Side-chain replacements in an antibody Fv against a Chryseobacterium lipocalin-like protein

The target was a lipocalin-like domain-containing protein from the Chryseobacterium group.

Target sequence: MKTITNSLIAGLFLSSLFCFSQETTNPLANTQWKGVASIPTPAEVIFRFNTDDLDLLYQGNVIEKMKYSFTDQGTLKLVKIEGNSPCDSKDEGLYKYQIANDTLTFIIMNDNCGERQAAFDGNGYKKVVAGMAE

Starting Fv, numbered sequentially along each chain: VH: EVQLVESGGGLMRPGGSLKLSCAASGFTFSDYKMSWVRQTPEKRLEWVAYISDDGDIIYYADTEKGRFTISRDNAKNTLYLQLSSLKIEDTAMYYCVRVSNDGKYTYYWGQGTSVTVSS VL: DIKMTQSPSSMYASLGERVTFTCKASQDVLNGLSWFQQRPGKSPKTLIYRISNLDDGVPSRFSGSGSGQDYSLTISSLEYEDMGVYFCLQNLVKPYTFGGGTKLELK

Predicted structure:
């Protein structure tokens, strides 16, 4: 905001910046997605996205917990918090994701943990409706 | 050299309280998840409690049902287990256990501290 | 809770024999299965993690196998220092649970 005329431009700029900051979207927060994953053999799982962490459920039990976040480009970043996988807690996994027709699909970009890659390389996961999940 | 040294065990009566400590050395304590595991006089191993490296995630076995509290002080390299409302069946050797952080998910066990609960 | 069952509770074997320990889980524990050795008067020590991987410093005469609900630990040729109690652990699902152990005694 350098001049009265530039104040309006700077105000619009600040509004745009605030809009982008307020438009931080986490379309995965508080959602659950059911499908078949390799862990290490094919099994039915639920990916349960909480506000800032992700549970992998098998037969109703959490078997892995991960921190999830998004890069500046909107890529999903995963870091193991705990669980019996061989993933190192220091290794970051990077995945593109797509949501179409209530189906979540992941596309591996980079991950040193092969077992995490296998778990996320399914044929898509169906959204579980809130309150109707068992 | 990695060392886990438990202390604070002793002879207690039912209903009593006791705080166990585990002094850690030879490694960066704050990088590791920790656990307490006990061994009964019958030699059964029972997982008691688990705490994440930063202390934010905690799990207890169902048998403790709110009587035990795990905590850690990363500045002092010390793990704690507060035992409350002690029962005779809590008699055991209590082990401090370090969980590996390298993807192997293996365990390093201390020497244990003995807790005896009797009337 | 997942129940881990080890039987028998004890066994006897001679030096040089092949010894096999078994562990049965009440449900499929995938690869969340570890084995521990406790020598007399000592703390438990990890032998095997994720079914079949030897921990550092564990002799190659030890091996693990299994899947689903049924798991085994084998000592290919028993040595004197192998006396003690052997425990399995499932660490797939909290609460993590141990088997009751199998005591190995020398004939």
């Amino acid at each position: 905001m350098k001049t009265i005329t530039n104040s309006l431009i700077a105000g619009l700029f600040l509004s745009s910046l605030f809009c982008f900051s307020q438009e931080t979207t986490n379309p995965l927060a508080n959602t659950q997605w059911k499908g078949v994953a390799s862990i290490p053999t094919p099994a039915e799982v639920i990916f349960r996205f909480n506000t800032d962490d992700l549970d992998l459920l098998y037969q109703g039990n959490v078997i892995e917990k991960m921190k999830y976040s998004f890069t500046d480009q909107g890529t999903l970043k995963l870091v193991k918090i705990e669980g019996n996988s061989p993933c190192d807690s220091k290794d970051e996994g990077l995945y593109k994701y797509q949501i179409a027709n209530d189906t979540l699909t992941f596309i591996i970009m980079n991950d040193n943990c092969g077992e995490r890659q296998a778990a996320f390389d399914g044929n898509g996961y169906k959204k579980v409706v809130a309150g109707m999940a068992e | 050299e990695v060392q886990l040294v438990e202390s604070g065990g002793g002879l207690m009566r039912p209903g009593g309280s006791l705080k166990l400590s585990c002094a850690a050395s030879g490694f960066t304590f704050s990088d590791y998840k920790m656990s307490w595991v006990r061994q009964t006089p019958e030699k059964r191993l029972e997982w008691v409690a688990y705490i994440s490296d930063d202390g934010d995630i905690i799990y207890y076995a169902d048998t403790e049902k709110g009587r035990f509290t795990i905590s850690r002080d990363n500045a002092k390299n010390t793990l704690y287990l507060q035992l409350s409302s002690l029962k005779i069946e809590d008699t055991a050797m209590y082990y401090c256990v370090r969980v590996s952080n390298d993807g192997k998910y293996t365990y390093y066990w201390g020497q244990g501290t003995s807790v005896t609960v009797s009337s | 809770d997942i129940k881990m069952t080890q039987s028998p509770s004890s066994m006897y074997a001679s030096l040089g024999e092949r010894v096999t320990f078994t562990c049965k889980a009440s449900q499929d524990v995938l690869n969340g299965l570890s084995w521990f050795q406790q020598r007399p008067g000592k703390s438990p020590k990890t032998l095997i993690y994720r079914i079949s991987n030897l921990d550092d410093g564990v002799p190659s005469r030890f091996s693990g196998s299994g899947s689903g609900q049924d798991y085994s630990l084998t000592i290919s040729s028993l040595e004197y220092e192998d006396m003690g109690v052997y425990f399995c652990l499932q660490n797939l699902v909290k609460p993590y649970t141990f088997g009751g152990g199998t005591k190995l005694e020398l004939k």

All structures were predicted, and every binding outcome was computed from their interfaces rather than measured.

Design 1. Heavy-chain tyrosine 59, in CDR-H2, grazed target Lys65 and was changed to asparagine. Predicted affinity was essentially unchanged, and the starting Fv remained the current lead. Asn59 only brushed target Glu82, suggesting that neither side chain contributed much here.

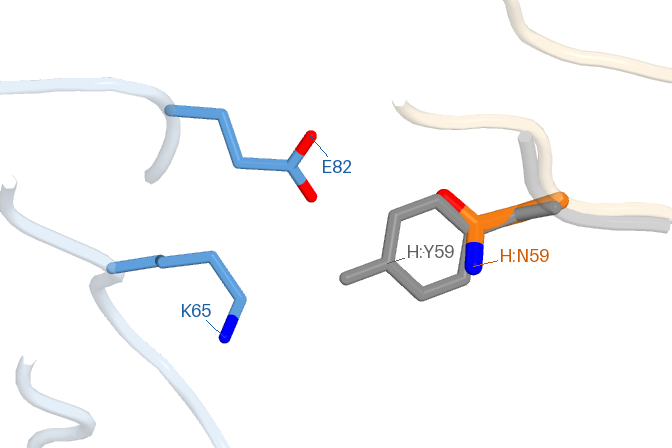
Heavy-chain tyrosine 59 to asparagine with target Lys65 and Glu82 (old side chain gray, new orange, target residues blue). Here and below, any dashes link polar atoms that lie close in one sampled model; a bond that most other predictions lack is treated as absent in the text.

Design 2. Light-chain asparagine 91, a CDR-L3 residue hydrogen-bonded to target Asn84, became aspartate. The predicted gain was large, making this the current lead. Asp91 bonded to Asn84 through its own backbone. Salt bridges linked light-chain Arg50 to target Glu115 and heavy-chain Asp31 to target Lys90, so the new charge may have helped by settling the surrounding loops.

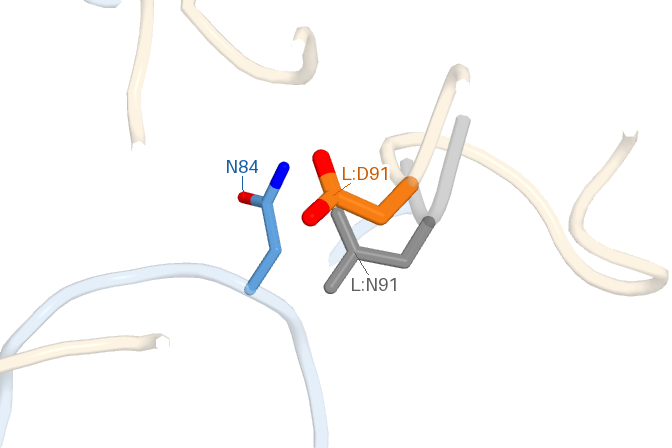
Light-chain asparagine 91 to aspartate with target Asn84.

Design 3. Light-chain glycine 32, in CDR-L1 and marginally touching target Asn84, was replaced with leucine. Computed binding went down, and the replacement was dropped. Leu32 packed against Asn84, but light-chain Asn31 lost contact with target Pro40. The added bulk probably shifted the loop.

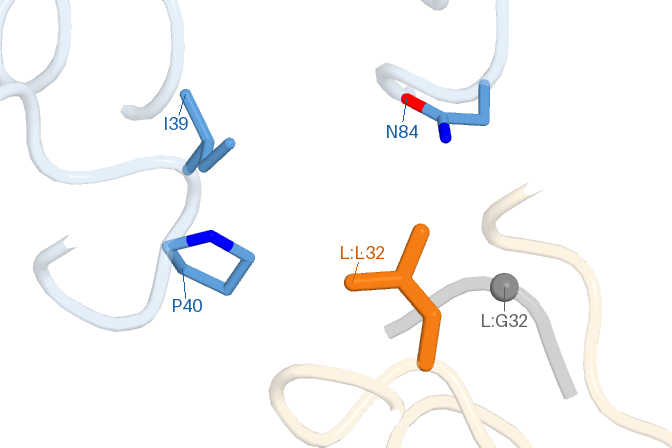
Light-chain glycine 32 to leucine with target Ile39, Pro40 and Asn84.

Design 4. Light-chain aspartate 91, whose backbone bonded to target Asn84, was changed to valine. A large predicted loss ruled it out. Val91 scarcely reached Asn84, and light-chain Arg50 lost its salt bridge to target Glu115. A branched, nonpolar group apparently suited this polar site poorly.

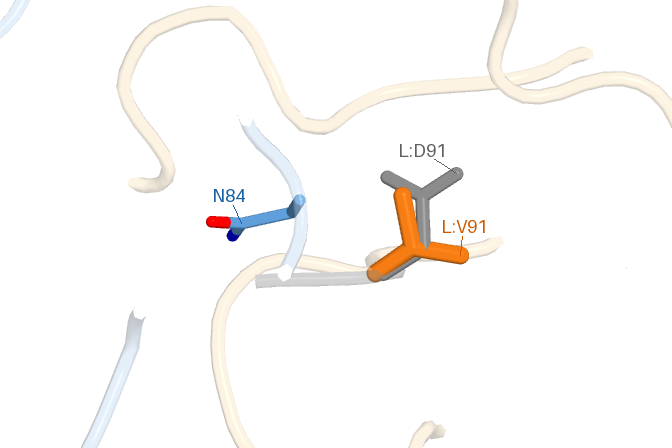
Light-chain aspartate 91 to valine with target Asn84.

Design 5. Two light-chain replacements were combined: aspartate 28 to asparagine, at a CDR-L1 position grazing target Tyr58, and aspartate 91 to glutamine, at the bond to target Asn84. The pair was expected to reduce affinity and was not kept. Asn28 hydrogen-bonded to Tyr58, but Gln91 lost the Asn84 bond, and heavy-chain Tyr105 left target Gly83 and Asn84. Glutamine was the likelier cause, although it was not tested alone.

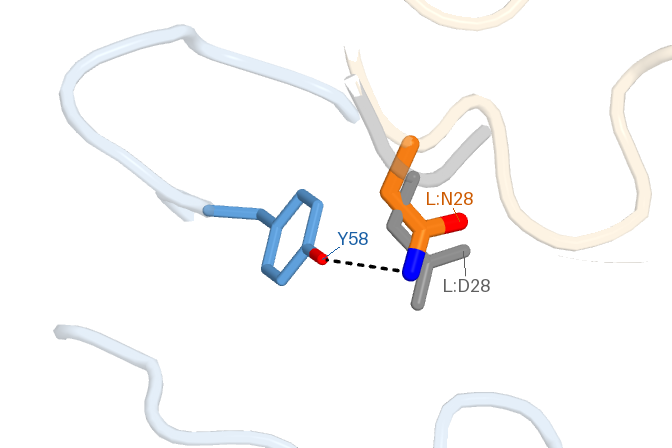
Light-chain aspartate 28 to asparagine with target Tyr58.

Design 6. Light-chain arginine 50, in CDR-L2, was changed to tyrosine. The arginine had bonded to the backbone of target Asn84, packed against Pro86 and paired with Glu115. Predicted affinity decreased, leaving the current lead in place. Tyr50 retained only the Pro86 contact, suggesting that packing could not substitute for the polar interactions.

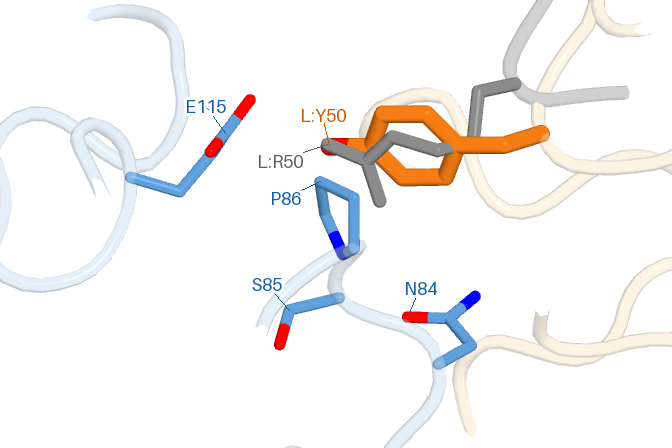
Light-chain arginine 50 to tyrosine with target Asn84, Ser85, Pro86 and Glu115.

Design 7. Serine replaced light-chain aspartate 91, the backbone partner of target Asn84. Computed binding went down sharply, so aspartate stayed. Ser91 still hydrogen-bonded to Asn84, but light-chain Arg50 lost its bond to that residue's backbone. Polarity alone seemed insufficient, perhaps because the carboxylate helped orient Arg50.

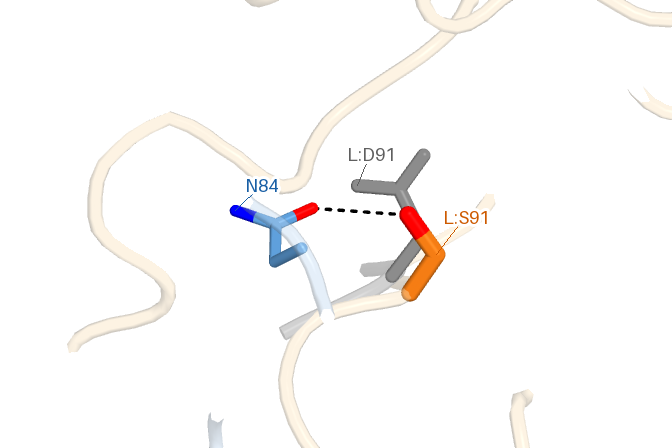
Light-chain aspartate 91 to serine with target Asn84.

Design 8. Light-chain leucine 30, packed against target Ile39 and Tyr58 from CDR-L1, became tryptophan. This was predicted to destabilize the complex substantially and was discarded. Trp30 kept both contacts and added target Pro40, while heavy-chain Lys33 lost a bond to target Ser89. The contacts did not readily explain so large a loss.

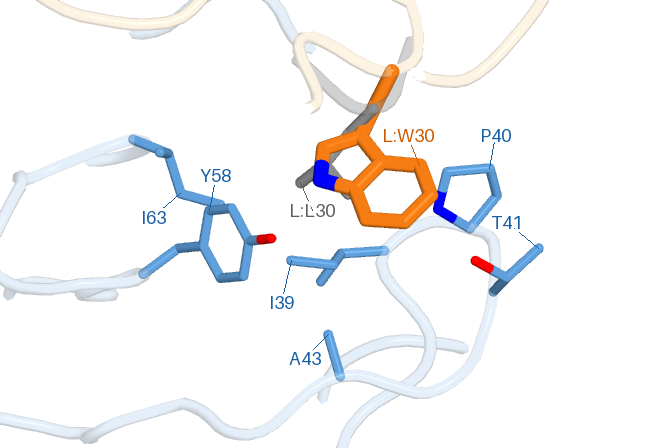
Light-chain leucine 30 to tryptophan with target Ile39, Pro40, Tyr58 and Ile63.

Design 9. Light-chain aspartate 28, grazing target Tyr58, became tryptophan, and light-chain arginine 50, contacting target Asn84, Pro86 and Glu115, became histidine. Predicted affinity held about level, and the current lead stood. Trp28 remained peripheral. His50 lacked the salt bridge but, unlike tyrosine, preserved the bond to the Asn84 backbone, which may therefore have mattered more.

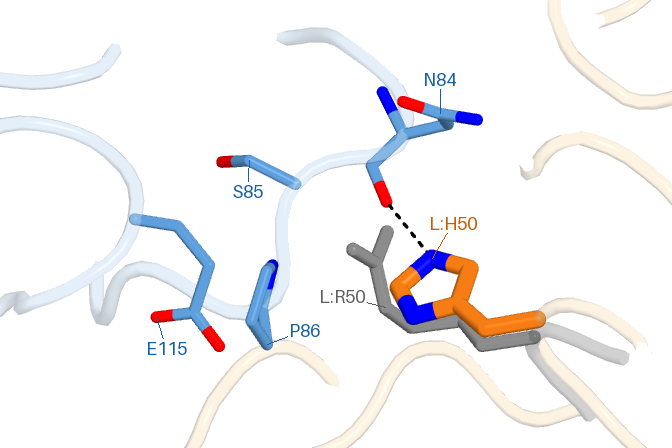
Light-chain arginine 50 to histidine with target Asn84, Ser85, Pro86 and Glu115.

Design 10. Heavy-chain glycine 103 to arginine, in CDR-H3, was paired with light-chain asparagine 31 to tyrosine, in CDR-L1. The glycine had brushed target Pro86, and the asparagine had rested against target Pro40. Predicted affinity increased, and this became the current lead. Arg103 bonded to the Pro86 backbone and formed salt bridges with target Asp88 and Asp91, while Tyr31 packed against target Asn84 and Ser85. Either replacement could have outweighed the loss of the salt bridges to target Lys90 and Glu115.

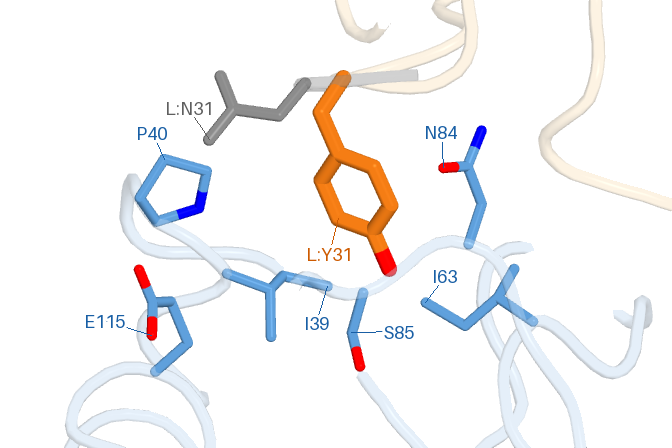
Light-chain asparagine 31 to tyrosine with target Pro40, Asn84 and Ser85.

Design 11. Light-chain leucine 92, which lay against target Ile63 in CDR-L3, was changed to phenylalanine. The result was a large predicted loss, and leucine was retained. Phe92 additionally reached target Tyr58 and Asn84, but heavy-chain Tyr105 lost its packing on target Gly83 and Asn84, and light-chain Arg50 lost a bond to Asn84. The ring probably disturbed the fit around that residue.

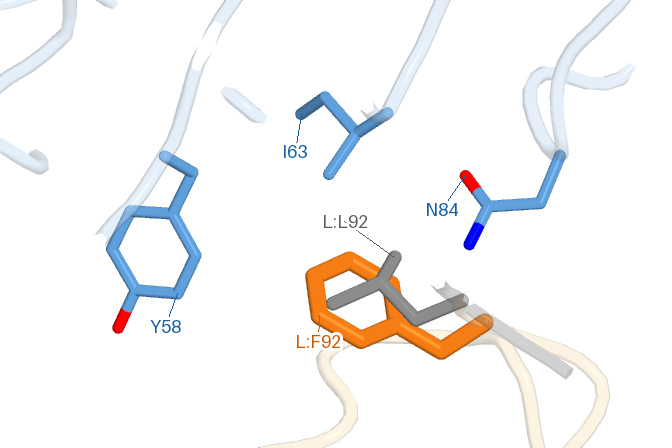
Light-chain leucine 92 to phenylalanine with target Tyr58, Ile63 and Asn84.

Design 12. Heavy-chain lysine 33, packed against target Glu82 from CDR-H1, became valine, and heavy-chain valine 99, a CDR-H3 residue without a persistent target contact, became isoleucine. Together they were expected to enhance affinity, giving a new current lead. Neither new residue touched the target consistently. However, heavy-chain Tyr59, Asn101 and Asp31 gained polar contacts with target Glu82, Lys80 and Lys90, respectively, suggesting an indirect effect on loop placement.

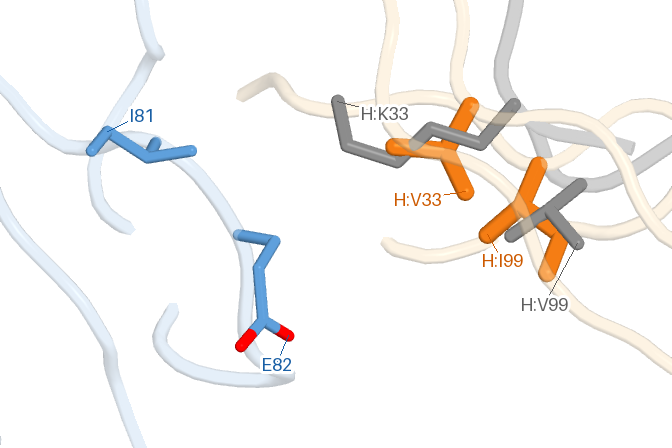
Heavy-chain lysine 33 to valine and valine 99 to isoleucine with target Ile81 and Glu82.

Design 13. Light-chain aspartate 91, now bonded to target Asn84 through both backbone and side chain, became proline. Light-chain leucine 92, against target Ile63, became histidine. Predicted affinity decreased steeply, and both were rejected. His92 still touched Ile63, but Pro91 merely packed against Asn84, and light-chain Arg50 lost both its bonds to that residue. Proline lacks a carboxylate and a backbone NH, a plausible though unisolated cause.

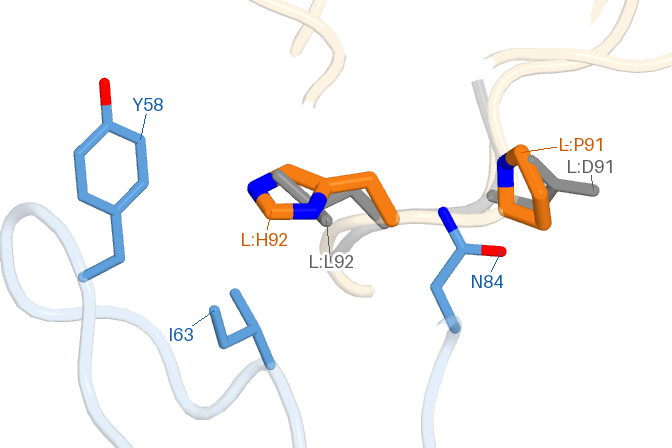
Light-chain aspartate 91 to proline and leucine 92 to histidine with target Tyr58, Ile63 and Asn84.

Design 14. Heavy-chain arginine 103, by now only skimming target residues including Pro86, Asp88 and Glu115, became aspartate. Light-chain leucine 92, against target Ile63, became phenylalanine. Computed binding went far down, so neither was carried forward. Asp103 grazed target Pro86 and Cys87, and Phe92 again reached target Tyr58. The acidic surroundings may have repelled aspartate, but phenylalanine alone had already produced a large predicted loss.

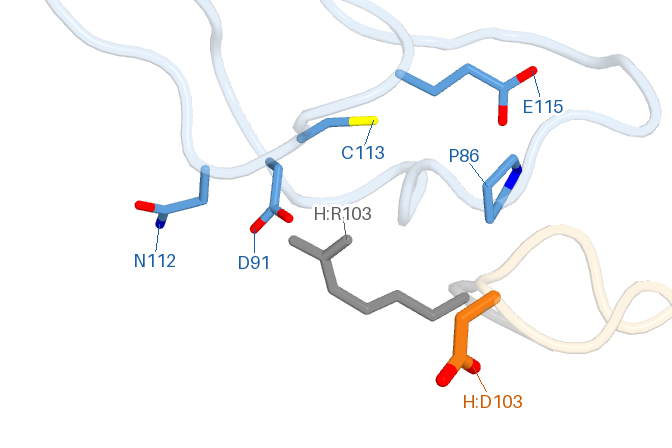
Heavy-chain arginine 103 to aspartate with target Pro86, Asp91 and Glu115.

Design 15. In CDR-H3, heavy-chain asparagine 101 became tyrosine and aspartate 102 became lysine. The asparagine had hydrogen-bonded to target Lys80, Ile81 and Ser89, and the aspartate had packed against target Asp88. The pair was predicted to destabilize the complex and was not adopted. Lys102 formed a salt bridge with Asp88 and bonded to Ser89, but Tyr101 made only a backbone bond to Lys80. Losing the asparagine's network probably cost more than the charge pairing returned.

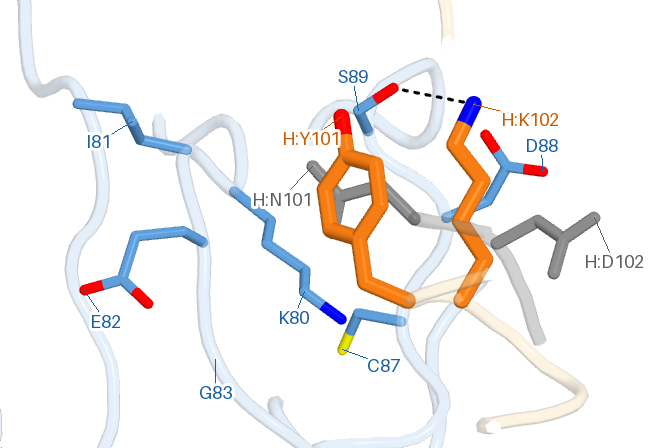
Heavy-chain asparagine 101 to tyrosine and aspartate 102 to lysine with target Lys80, Ile81, Asp88 and Ser89.

Design 12 was the best overall, with a large predicted gain over the start and a confidently modelled interface. It carried light-chain Tyr31 and Asp91 and heavy-chain Val33, Ile99 and Arg103.

Final Fv: VH: EVQLVESGGGLMRPGGSLKLSCAASGFTFSDYVMSWVRQTPEKRLEWVAYISDDGDIIYYADTEKGRFTISRDNAKNTLYLQLSSLKIEDTAMYYCVRISNDRKYTYYWGQGTSVTVSS VL: DIKMTQSPSSMYASLGERVTFTCKASQDVLYGLSWFQQRPGKSPKTLIYRISNLDDGVPSRFSGSGSGQDYSLTISSLEYEDMGVYFCLQDLVKPYTFGGGTKLELK

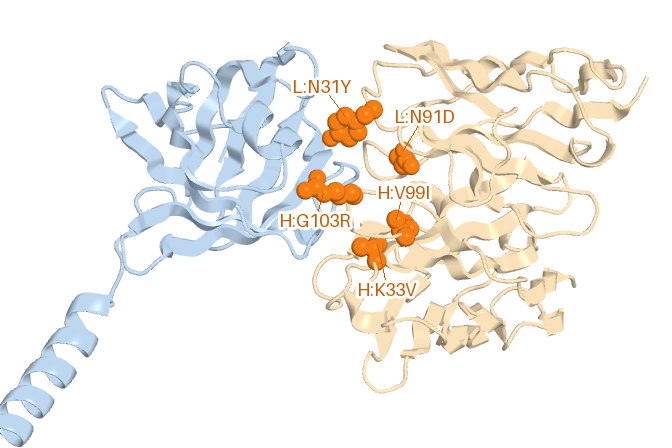
The final complex, with the target pale blue, the binder pale orange and side chains differing from the start as orange spheres.

The predictions favored a binder centered on target Asn84, with aspartate at light-chain 91, a hydrogen-bond donor such as arginine at light-chain 50, and packing from light-chain Tyr31 and heavy-chain Tyr105. They favored leucines at light-chain 30 and 92 against target Ile39, Tyr58 and Ile63. Heavy-chain Asn101 supplied a compact polar link to target Lys80, Ile81 and Ser89. Target Glu82 was met by heavy-chain Tyr50 and Tyr59 and light-chain Lys94, and target Lys90 by heavy-chain Asp31. Light-chain Tyr31 and heavy-chain Val33, Ile99 and Arg103 were supported only as members of pairs.

The predictions disfavored neutral residues at light-chain 91, tyrosine at light-chain 50 and added bulk at light-chain 30, 32 or 92, even where the larger side chain touched more of the target.